Designing a minibinder against Cas2

A tyrosine on a surface loop of the target offers a binder an aromatic ring, a hydroxyl group and exposed backbone, all in one residue. The target is the CRISPR-associated protein Cas2 from Bacillota, and the binder is an 87-residue miniprotein. All structures here are computed, and each verdict on binding comes from a prediction about the interface, with nothing measured.

Target sequence: MTTYLISYDLMDKDKNYDGVAEAIKSCSTGVWCRPLASVFLIESYLSAQEISNAIKAKVDADDKWLVIEVKNNKYGVLKRDMWEYMNKNMFI

Starting binder sequence: GEEEESEYSPEDSNSPQYRLQRIGRQVVLRVRKKNREISREVDKLIGKIIYRAMKKGDYEKAEKLLKRLRDNPDPDEVLEILKAYLQ

Structure prediction before any mutation:
């Protein structure tokens, strides 16, 4: 199982954000979080390409996204419960 | 039912897909505790099983298999059963 950061930039801000979010969650092992509005961290059985293909099915030709494997070397400013979730459930 | 929007995954859900994802995770983690090298292959095979179940919209056989494997303490046996299932 691999942990990915997923970030996306949809050109139409009012369109299909929910579809993209559901596709990302569906690619997970059931372990995911959304630390920022357009950013997911997910644990997945899938390759980055397979996850990217699932996102592609939900977006328009002008939209952009990134799927990148990440390690447990993190720091920033987030809500305390978000840090607690990541530390308990992810990178195991 | 309808799910509330959340910032992280819920601990439980009635979704058959979600259950399958979580059970598969339990199998991988159990195997990894005993044999990390075998767990890497088990991870890949479970991913294939879940992907096929999602494509077909049919989770029942996969869920039964993964529940059985979750209870099996032998990494080599888990691996062989997964290989046989995917043939």
């Amino acid at each position: 199982m691999t942990t990915y950061l997923i970030s996306y930039d949809l050109m139409d801000k009012d369109k299909n954000y929910d579809g993209v979010a559901e596709a990302i969650k569906s690619c997970s092992t059931g372990v995911w979080c959304r630390p920022l509005a357009s950013v997911f961290l997910i644990e997945s059985y899938l390759s980055a390409q397979e996850i990217s293909n699932a996102i592609k099915a939900k977006v328009d030709a002008d939209d952009k996204w990134l799927v990148i494997e990440v390690k447990n070397n993190k720091y920033g400013v987030l809500k305390r419960d978000m840090w607690e979730y990541m530390n308990k459930n992810m990178f195991i | 039912g309808e799910e509330e929007e959340s910032e992280y995954s819920p601990e439980d859900s009635n979704s058959p897909q979600y259950r399958l994802q979580r059970i598969g995770r339990q199998v991988v983690l159990r195997v990894r505790k005993k044999n990390r090298e075998i767990s890497r292959e088990v991870d890949k095979l479970i991913g294939k099983i879940i992907y096929r179940a999602m494509k077909k919209g049919d989770y029942e056989k996969a869920e039964k298999l993964l529940k059985r494997l979750r209870d099996n303490p032998d990494p080599d046996e888990v691996l062989e059963i997964l290989k046989a299932y995917l043939q």

The tyrosine is target Y45, and it lies near the target's two chain ends, M1 and I92. In the starting model, the binder's first helix crosses this region and the target stretch from S26 to V31. The second helix rests against M1, Y45 and S26, while the binder's N-terminal loop runs alongside target W32 to R34. Each candidate is made from the best design so far and compared with it. All changes are in the binder.

1. The first candidate changes D to R at position 43, in the second helix. Binder D43 lies against target M1 and hydrogen bonds to its backbone. The candidate ranks far lower and is dropped. No reliable binding pose emerges, so there are no new contacts to read. A short acid probably suits the target's positively charged amino terminus, whereas arginine brings extra length and a like charge.

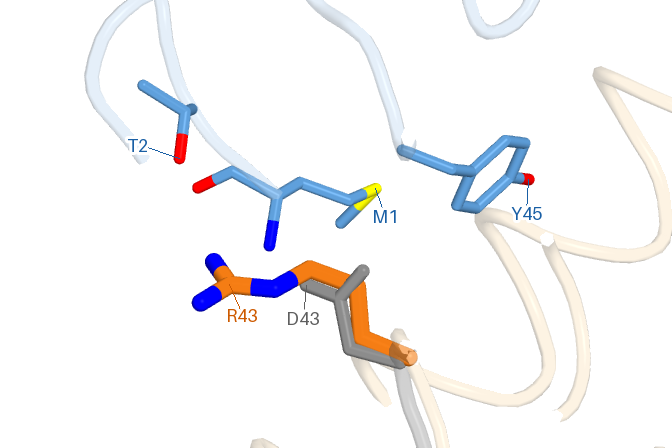
D to R at position 43, overlaid on the earlier pose near target M1, T2 and Y45, with the old side chain gray, the new one orange and target residues blue. Throughout, dashed lines are the polar contacts of just the one model drawn; the text follows the consensus of the predictions, so the two can differ.

2. Q to I at position 21 alters the first helix. Binder Q21 hydrogen bonds to the backbone of target S26 and S28, contacts T29, and bonds to Y45 through its own backbone. Predicted binding is greatly reduced, and the glutamine stays. The model cannot place this binder with confidence. Isoleucine has no amide, so it would likely cover the target's backbone groups without satisfying them.

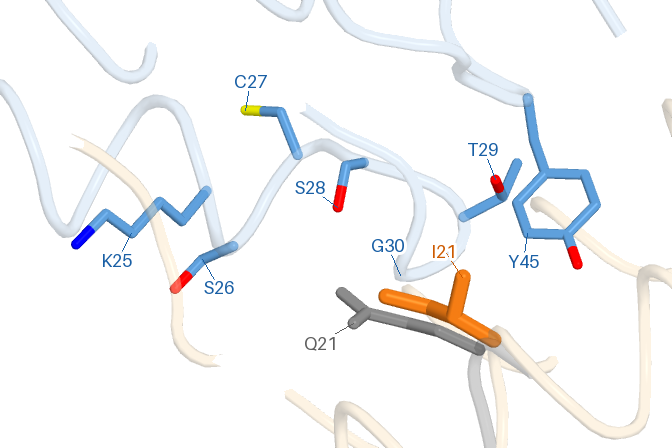
Q to I at position 21, overlaid on the earlier pose with target K25 to G30 and Y45.

3. This candidate combines S to V at position 9, R to Q at position 25 and D to E at position 43. Binder S9 hydrogen bonds to target G30, W32 and Y85, and binder D43 to M1. Binder R25 lies against target M1, T29 and V31, forms a salt bridge with E43, and hydrogen bonds to N89 and Y45. The combination is predicted to destabilize the complex severely and is discarded. No dependable pose results. Glutamine cannot reproduce the salt bridge, but the lost serine hydroxyl and the longer acid could also be responsible.

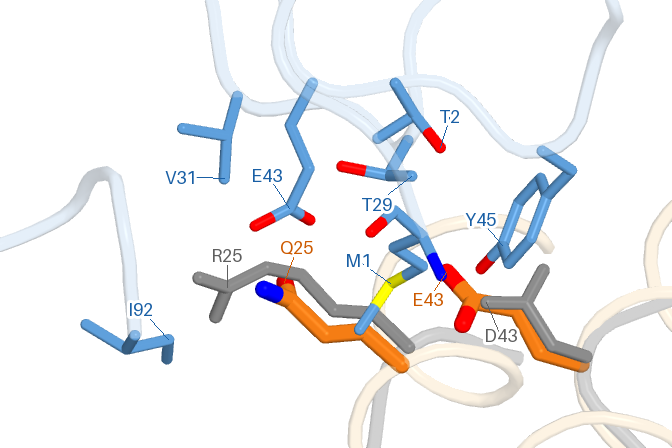
R to Q at position 25 and D to E at position 43, overlaid on the earlier pose with target M1, T2, T29, V31, E43, Y45 and I92.

4. In the N-terminal loop, the change is E to I at position 7. Binder E7 pairs its backbone with that of target R34, forms a salt bridge with K79 and touches M82. Predicted binding is essentially unchanged, so the starting design remains the reference. Isoleucine keeps the backbone bond and the M82 contact, although the salt bridge goes and binder Y8 loses touch with M82. The charge pair apparently adds little, as is common where water competes for both partners.

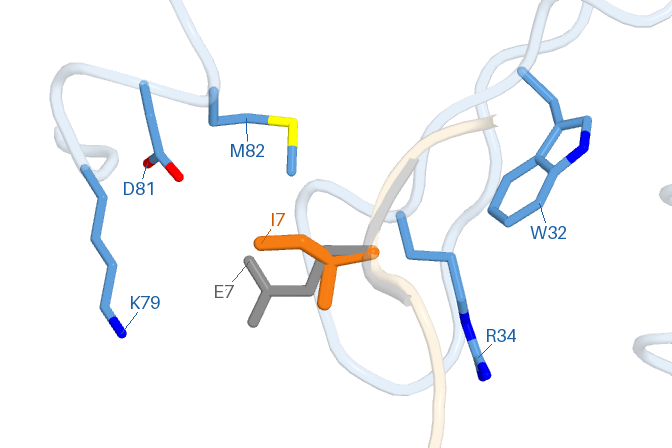
E to I at position 7, with target W32, R34, K79, D81 and M82.

5. Near the start of the first helix, the candidate changes Q to L at position 17. Binder Q17 makes a hydrogen bond to target S26. The candidate ranks higher and becomes the best design so far. The binder shifts, and its L17 settles against target L46. In this pose binder Q21 gains hydrogen bonds to target S44 and the C27 backbone, and binder Y18 reaches S26. Binder Y8 loses target D81 and M82, and binder S9 its bond to G30. Burying two leucines together and improving the Q21 network probably outweigh this looser loop.

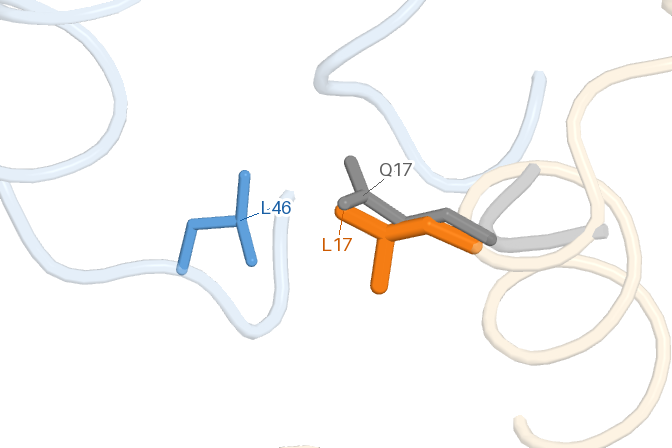
Q to L at position 17 beside target L46, with the old binder overlaid on the new pose.

6. Three changes come together: P to R at position 16, Y to E at position 18 and M to H at position 54. Binder P16 has no stable contact, Y18 covers target S26, S28 and G30, and M54 rests on target L46 and E50. This candidate ranks lower and is set aside. Binder R16 finds no partner, E18 loses target S28, and H54 only grazes L46 and E50. Thinner packing may explain the result, despite new contacts from binder S9 to target G30 and W32, but no single change can be blamed.

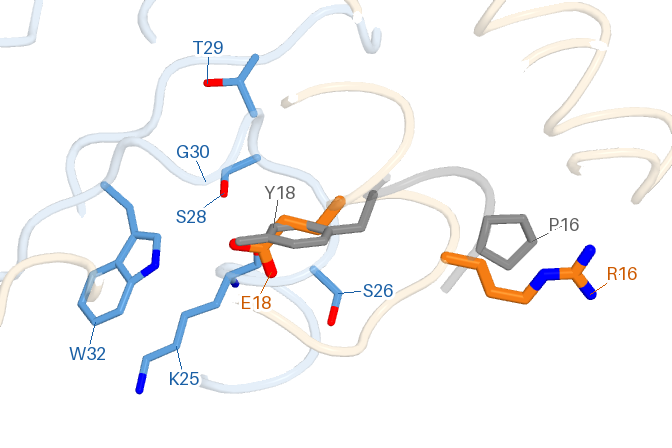
Y to E at position 18 and P to R at position 16, with target K25, S26, S28, T29, G30 and W32.

7. The changes here are V to I at position 28, I to H at position 46 and G to D at position 47. Binder V28 touches target M1, while binder I46 lies against target Y45 and G47 just brushes it. Predicted binding is sharply reduced, and none of the three is kept. The pose becomes uncertain. A polar ring and a new acid may crowd the tyrosine, though the extra bulk beside M1 could matter too.

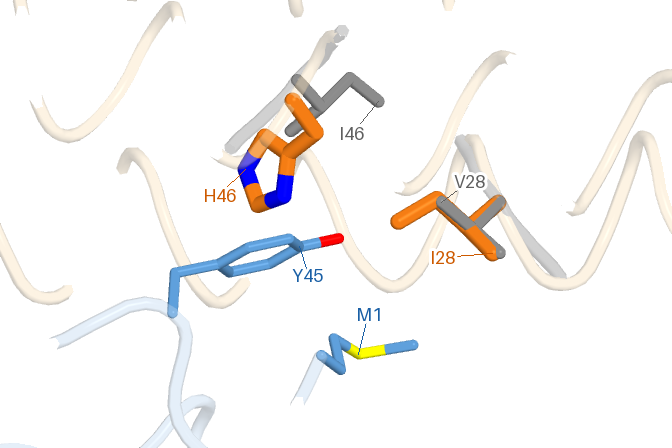
V to I at position 28 and I to H at position 46, overlaid on the earlier pose with target M1 and Y45.

8. The candidate changes N to M at position 14, a loop position with no lasting target contact. It ranks about level with the best design so far and is not adopted. The pose shifts, but methionine also finds no steady partner. A hydrophobic side chain presumably needs a surface to cover before it can help.

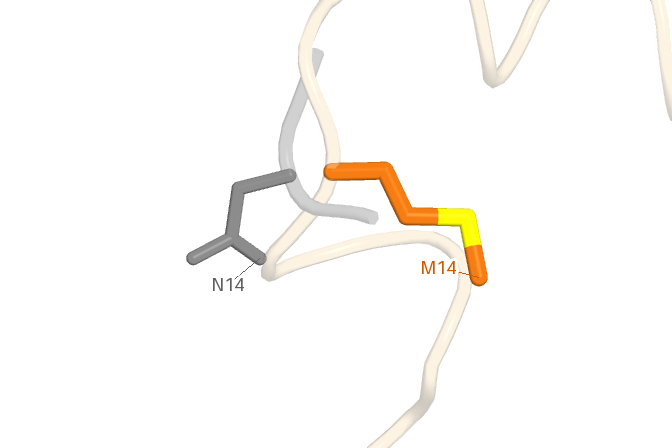
N to M at position 14, with no target residue near enough to show.

9. Next comes Q to R at position 21. Binder Q21 now hydrogen bonds to target S44 and the backbones of C27, S28 and Y45, and fits against S28, T29 and Y45. The change is predicted to destabilize the complex strongly, so glutamine is retained. As with isoleucine, no trustworthy pose is found. Arginine is polar, but it is longer and its side chain only donates hydrogen bonds. Together the two replacements suggest that this spot needs both the size of glutamine and its ability to donate and accept.

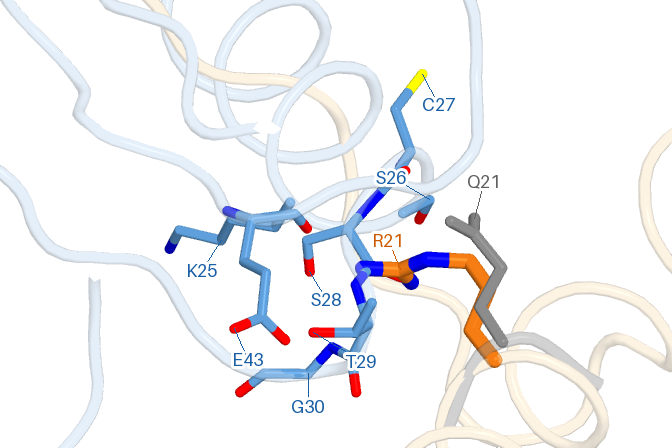
Q to R at position 21, overlaid on the earlier pose with target K25 to G30 and E43.

10. Y to S at position 18 replaces the ring that lies over target S26, S28 and G30. Predicted binding is reduced, and the tyrosine stays. Serine scarcely reaches target S26 and S28, and although binder Y8 regains target D81 and M82, that does not compensate. A broad ring seems well suited to covering these small residues, which would also fit the result with glutamate in candidate 6.

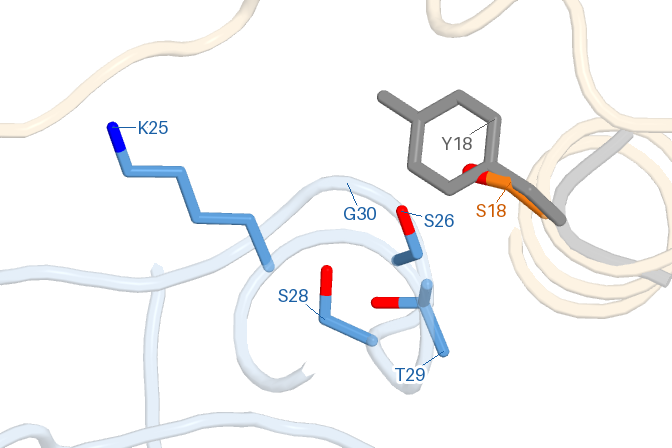
Y to S at position 18, with target K25, S26, S28, T29 and G30.

11. This candidate carries E to W at position 7, R to V at position 25 and I to W at position 50. In the current pose binder E7 has no stable contact, and binder I50 lies on target Y45. Binder R25 contacts target M1, T29 and V31, pairs with E43 and bonds to the N89 backbone. The candidate ranks much lower and goes no further. It has no well-defined pose. Valine lacks the reach and charge of arginine, an attractive explanation given candidate 3, but either tryptophan might also interfere.

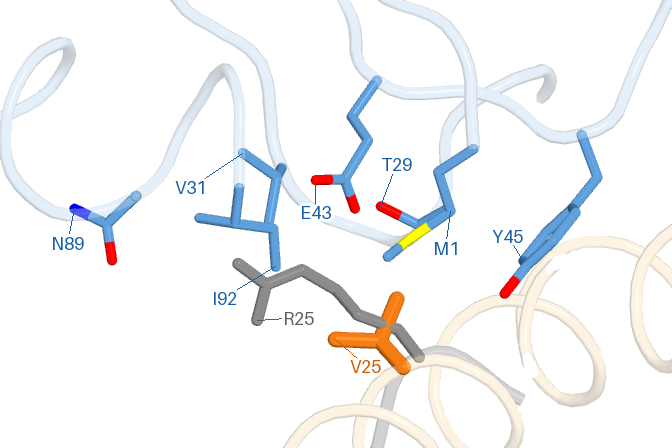
R to V at position 25, overlaid on the earlier pose with target M1, T29, V31, E43, Y45, N89 and I92.

12. The changes are S to G at position 9, Y to R at position 51 and M to H at position 54. Binder S9 now lacks a steady contact, Y51 only grazes target E50, and M54 rests on target L46 and E50. Predicted binding is improved, and all three are carried forward in a new best design so far. Binder R51 hydrogen bonds to the target Y45 backbone and lies along Y45, L46 and E50, while H54 keeps the L46 contact. Binder G9 pairs its backbone with target W32, and binder E7 recovers K79 and M82. Against these gains, binder E5 approaches the like-charged target D18, and binder R32 loses packing with I92. Arginine may suit the exposed backbone and nearby acid, and flexible glycine may let the loop settle, but their contributions cannot be separated.

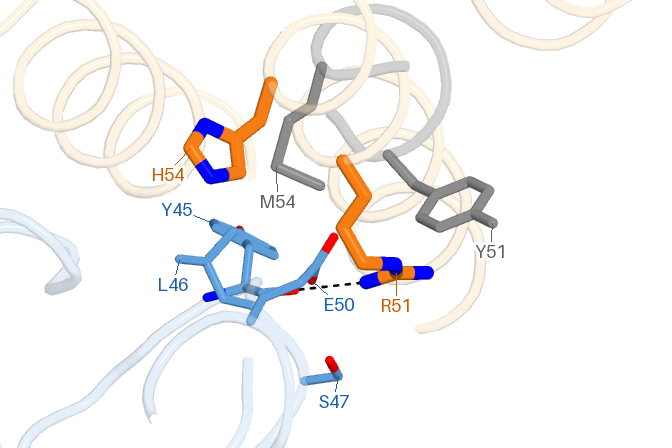
Y to R at position 51 and M to H at position 54, with target Y45, L46, S47 and E50.

13. L to A at position 45 shortens a second-helix side chain that has no steady hold on the target. The rank barely moves, and leucine is kept. Alanine makes no contact either. Binder E5 is no longer close to target D18, without evident benefit, which suggests that this repulsion is minor.

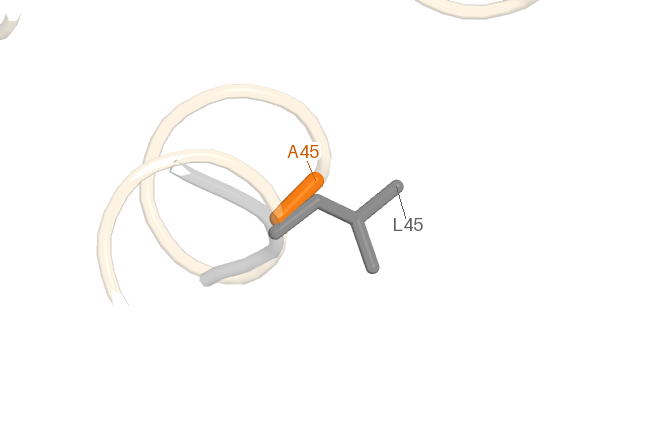
L to A at position 45, with no target residue near enough to show.

14. Farther along that helix, the candidate changes K to S at position 56, where the lysine has no regular target partner. Predicted binding is about the same, and the change is not taken up. Serine also stays clear of the target, so the charge here seems unimportant to the interface.

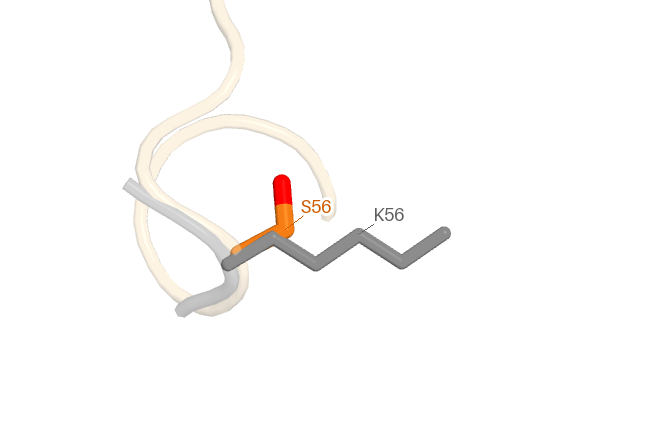
K to S at position 56, with no target residue near enough to show.

15. The change is D to M at position 43. Binder D43 now touches and hydrogen bonds to both target M1 and Y45. The candidate ranks lower, so aspartate remains. Methionine still lies against target M1 but loses both hydrogen bonds and the Y45 contact, and binder H54 comes away from target L46. Packing alone seems insufficient here. A preference for a short, negatively charged acceptor would explain this loss and the larger one with arginine.

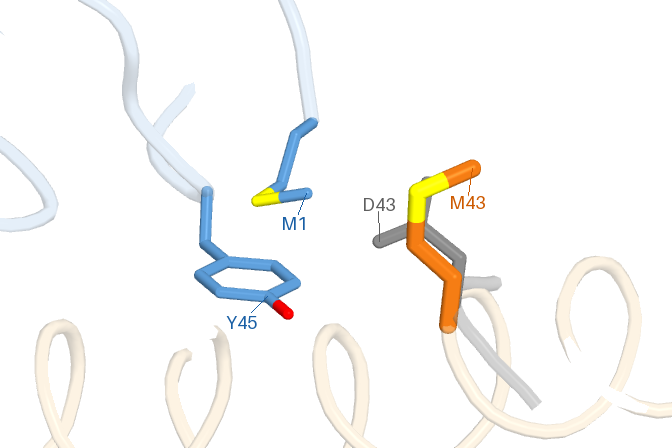
D to M at position 43, with target M1 and Y45.

16. V to I at position 27 enlarges a first-helix residue that makes no sustained target contact. Predicted binding is effectively unchanged, and valine stays. The added carbon does not bring the side chain into steady contact, which probably explains the lack of effect.

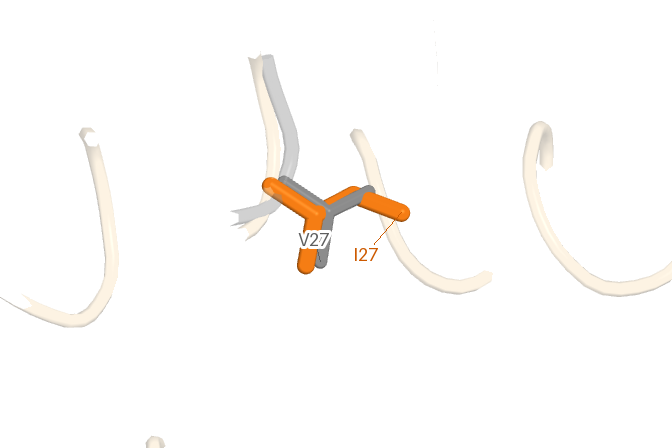
V to I at position 27, with no target residue near enough to show.

17. This candidate joins E to Y at position 5, P to S at position 10 and I to W at position 50. Binder E5 forms a salt bridge with target R34 and sits near D18, P10 brushes target G30 and W32, and I50 lies on target Y45. The set is predicted to destabilize the complex greatly and is rejected. Binder Y5 touches R34 without a salt bridge, and S10 just reaches W32. Binder W50 contacts target L46 and E50 instead of Y45, and binder R51 loses its bond to the Y45 backbone. Binder Y18 and R22 lose target K25 and G30, respectively, though binder R32 regains packing with I92. Tryptophan may be too bulky beside Y45, as candidate 11 also allows, but it is never tested alone.

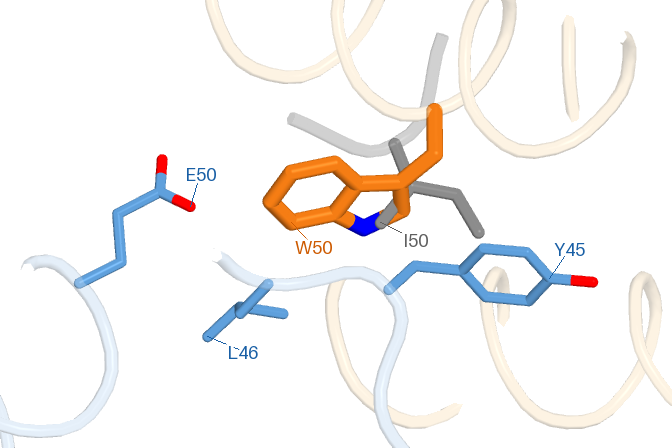
I to W at position 50, with target Y45, L46 and E50.

18. The changes are N to M at position 14, R to A at position 30 and K to S at position 55. None of the old side chains holds a steady contact with the target. The candidate ranks about the same, and the best design so far stands. The replacements likewise stay off the interface, consistent with the neutral result for methionine alone in candidate 8.

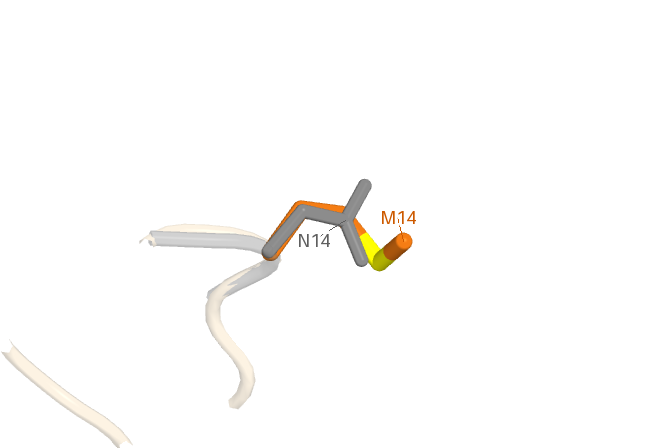
N to M at position 14, with no target residue near enough to show.

The best design overall is candidate 12. It carries Q to L at position 17 from candidate 5, plus S to G at position 9, Y to R at position 51 and M to H at position 54. It ranks far higher than the starting design, and its interface is predicted with confidence.

Final binder sequence: GEEEESEYGPEDSNSPLYRLQRIGRQVVLRVRKKNREISREVDKLIGKIIRRAHKKGDYEKAEKLLKRLRDNPDPDEVLEILKAYLQ

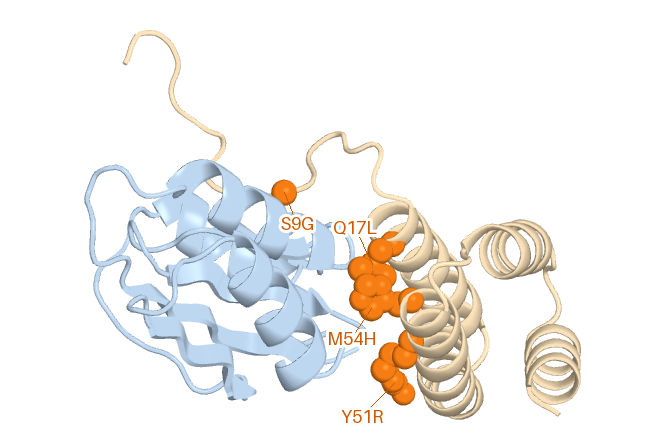
The whole final complex, with the target pale blue, the binder pale orange and the side chains that differ from the start as orange spheres.

Against this target, the predictions favor closely fitted polar groups surrounded by nonpolar packing. Single changes give the clearest guidance on the binder: glutamine at position 21 to bond with target S44 and the nearby backbone, aspartate at 43 to bridge M1 and Y45, a broad ring at 18 over S26 and G30, and leucine at 17 against L46.

With less certainty, because the evidence comes from combined changes, the predictions favor arginine at binder position 25 for target E43, arginine at 51 along Y45 to E50, and compact hydrophobic residues at 46 and 50 against Y45. In the loop, they support backbone pairing from positions 7 and 9 to target R34 and W32, while the salt bridge to K79 appears dispensable.

The predictions argue against hydrophobic or long basic replacements at binder positions 21 and 43, against shrinking position 18, and probably against added bulk or charge at 46, 47 and 50, beside target Y45. Changes at positions 14, 27, 30, 45, 55 and 56, which stay out of steady contact, bring no predicted gain.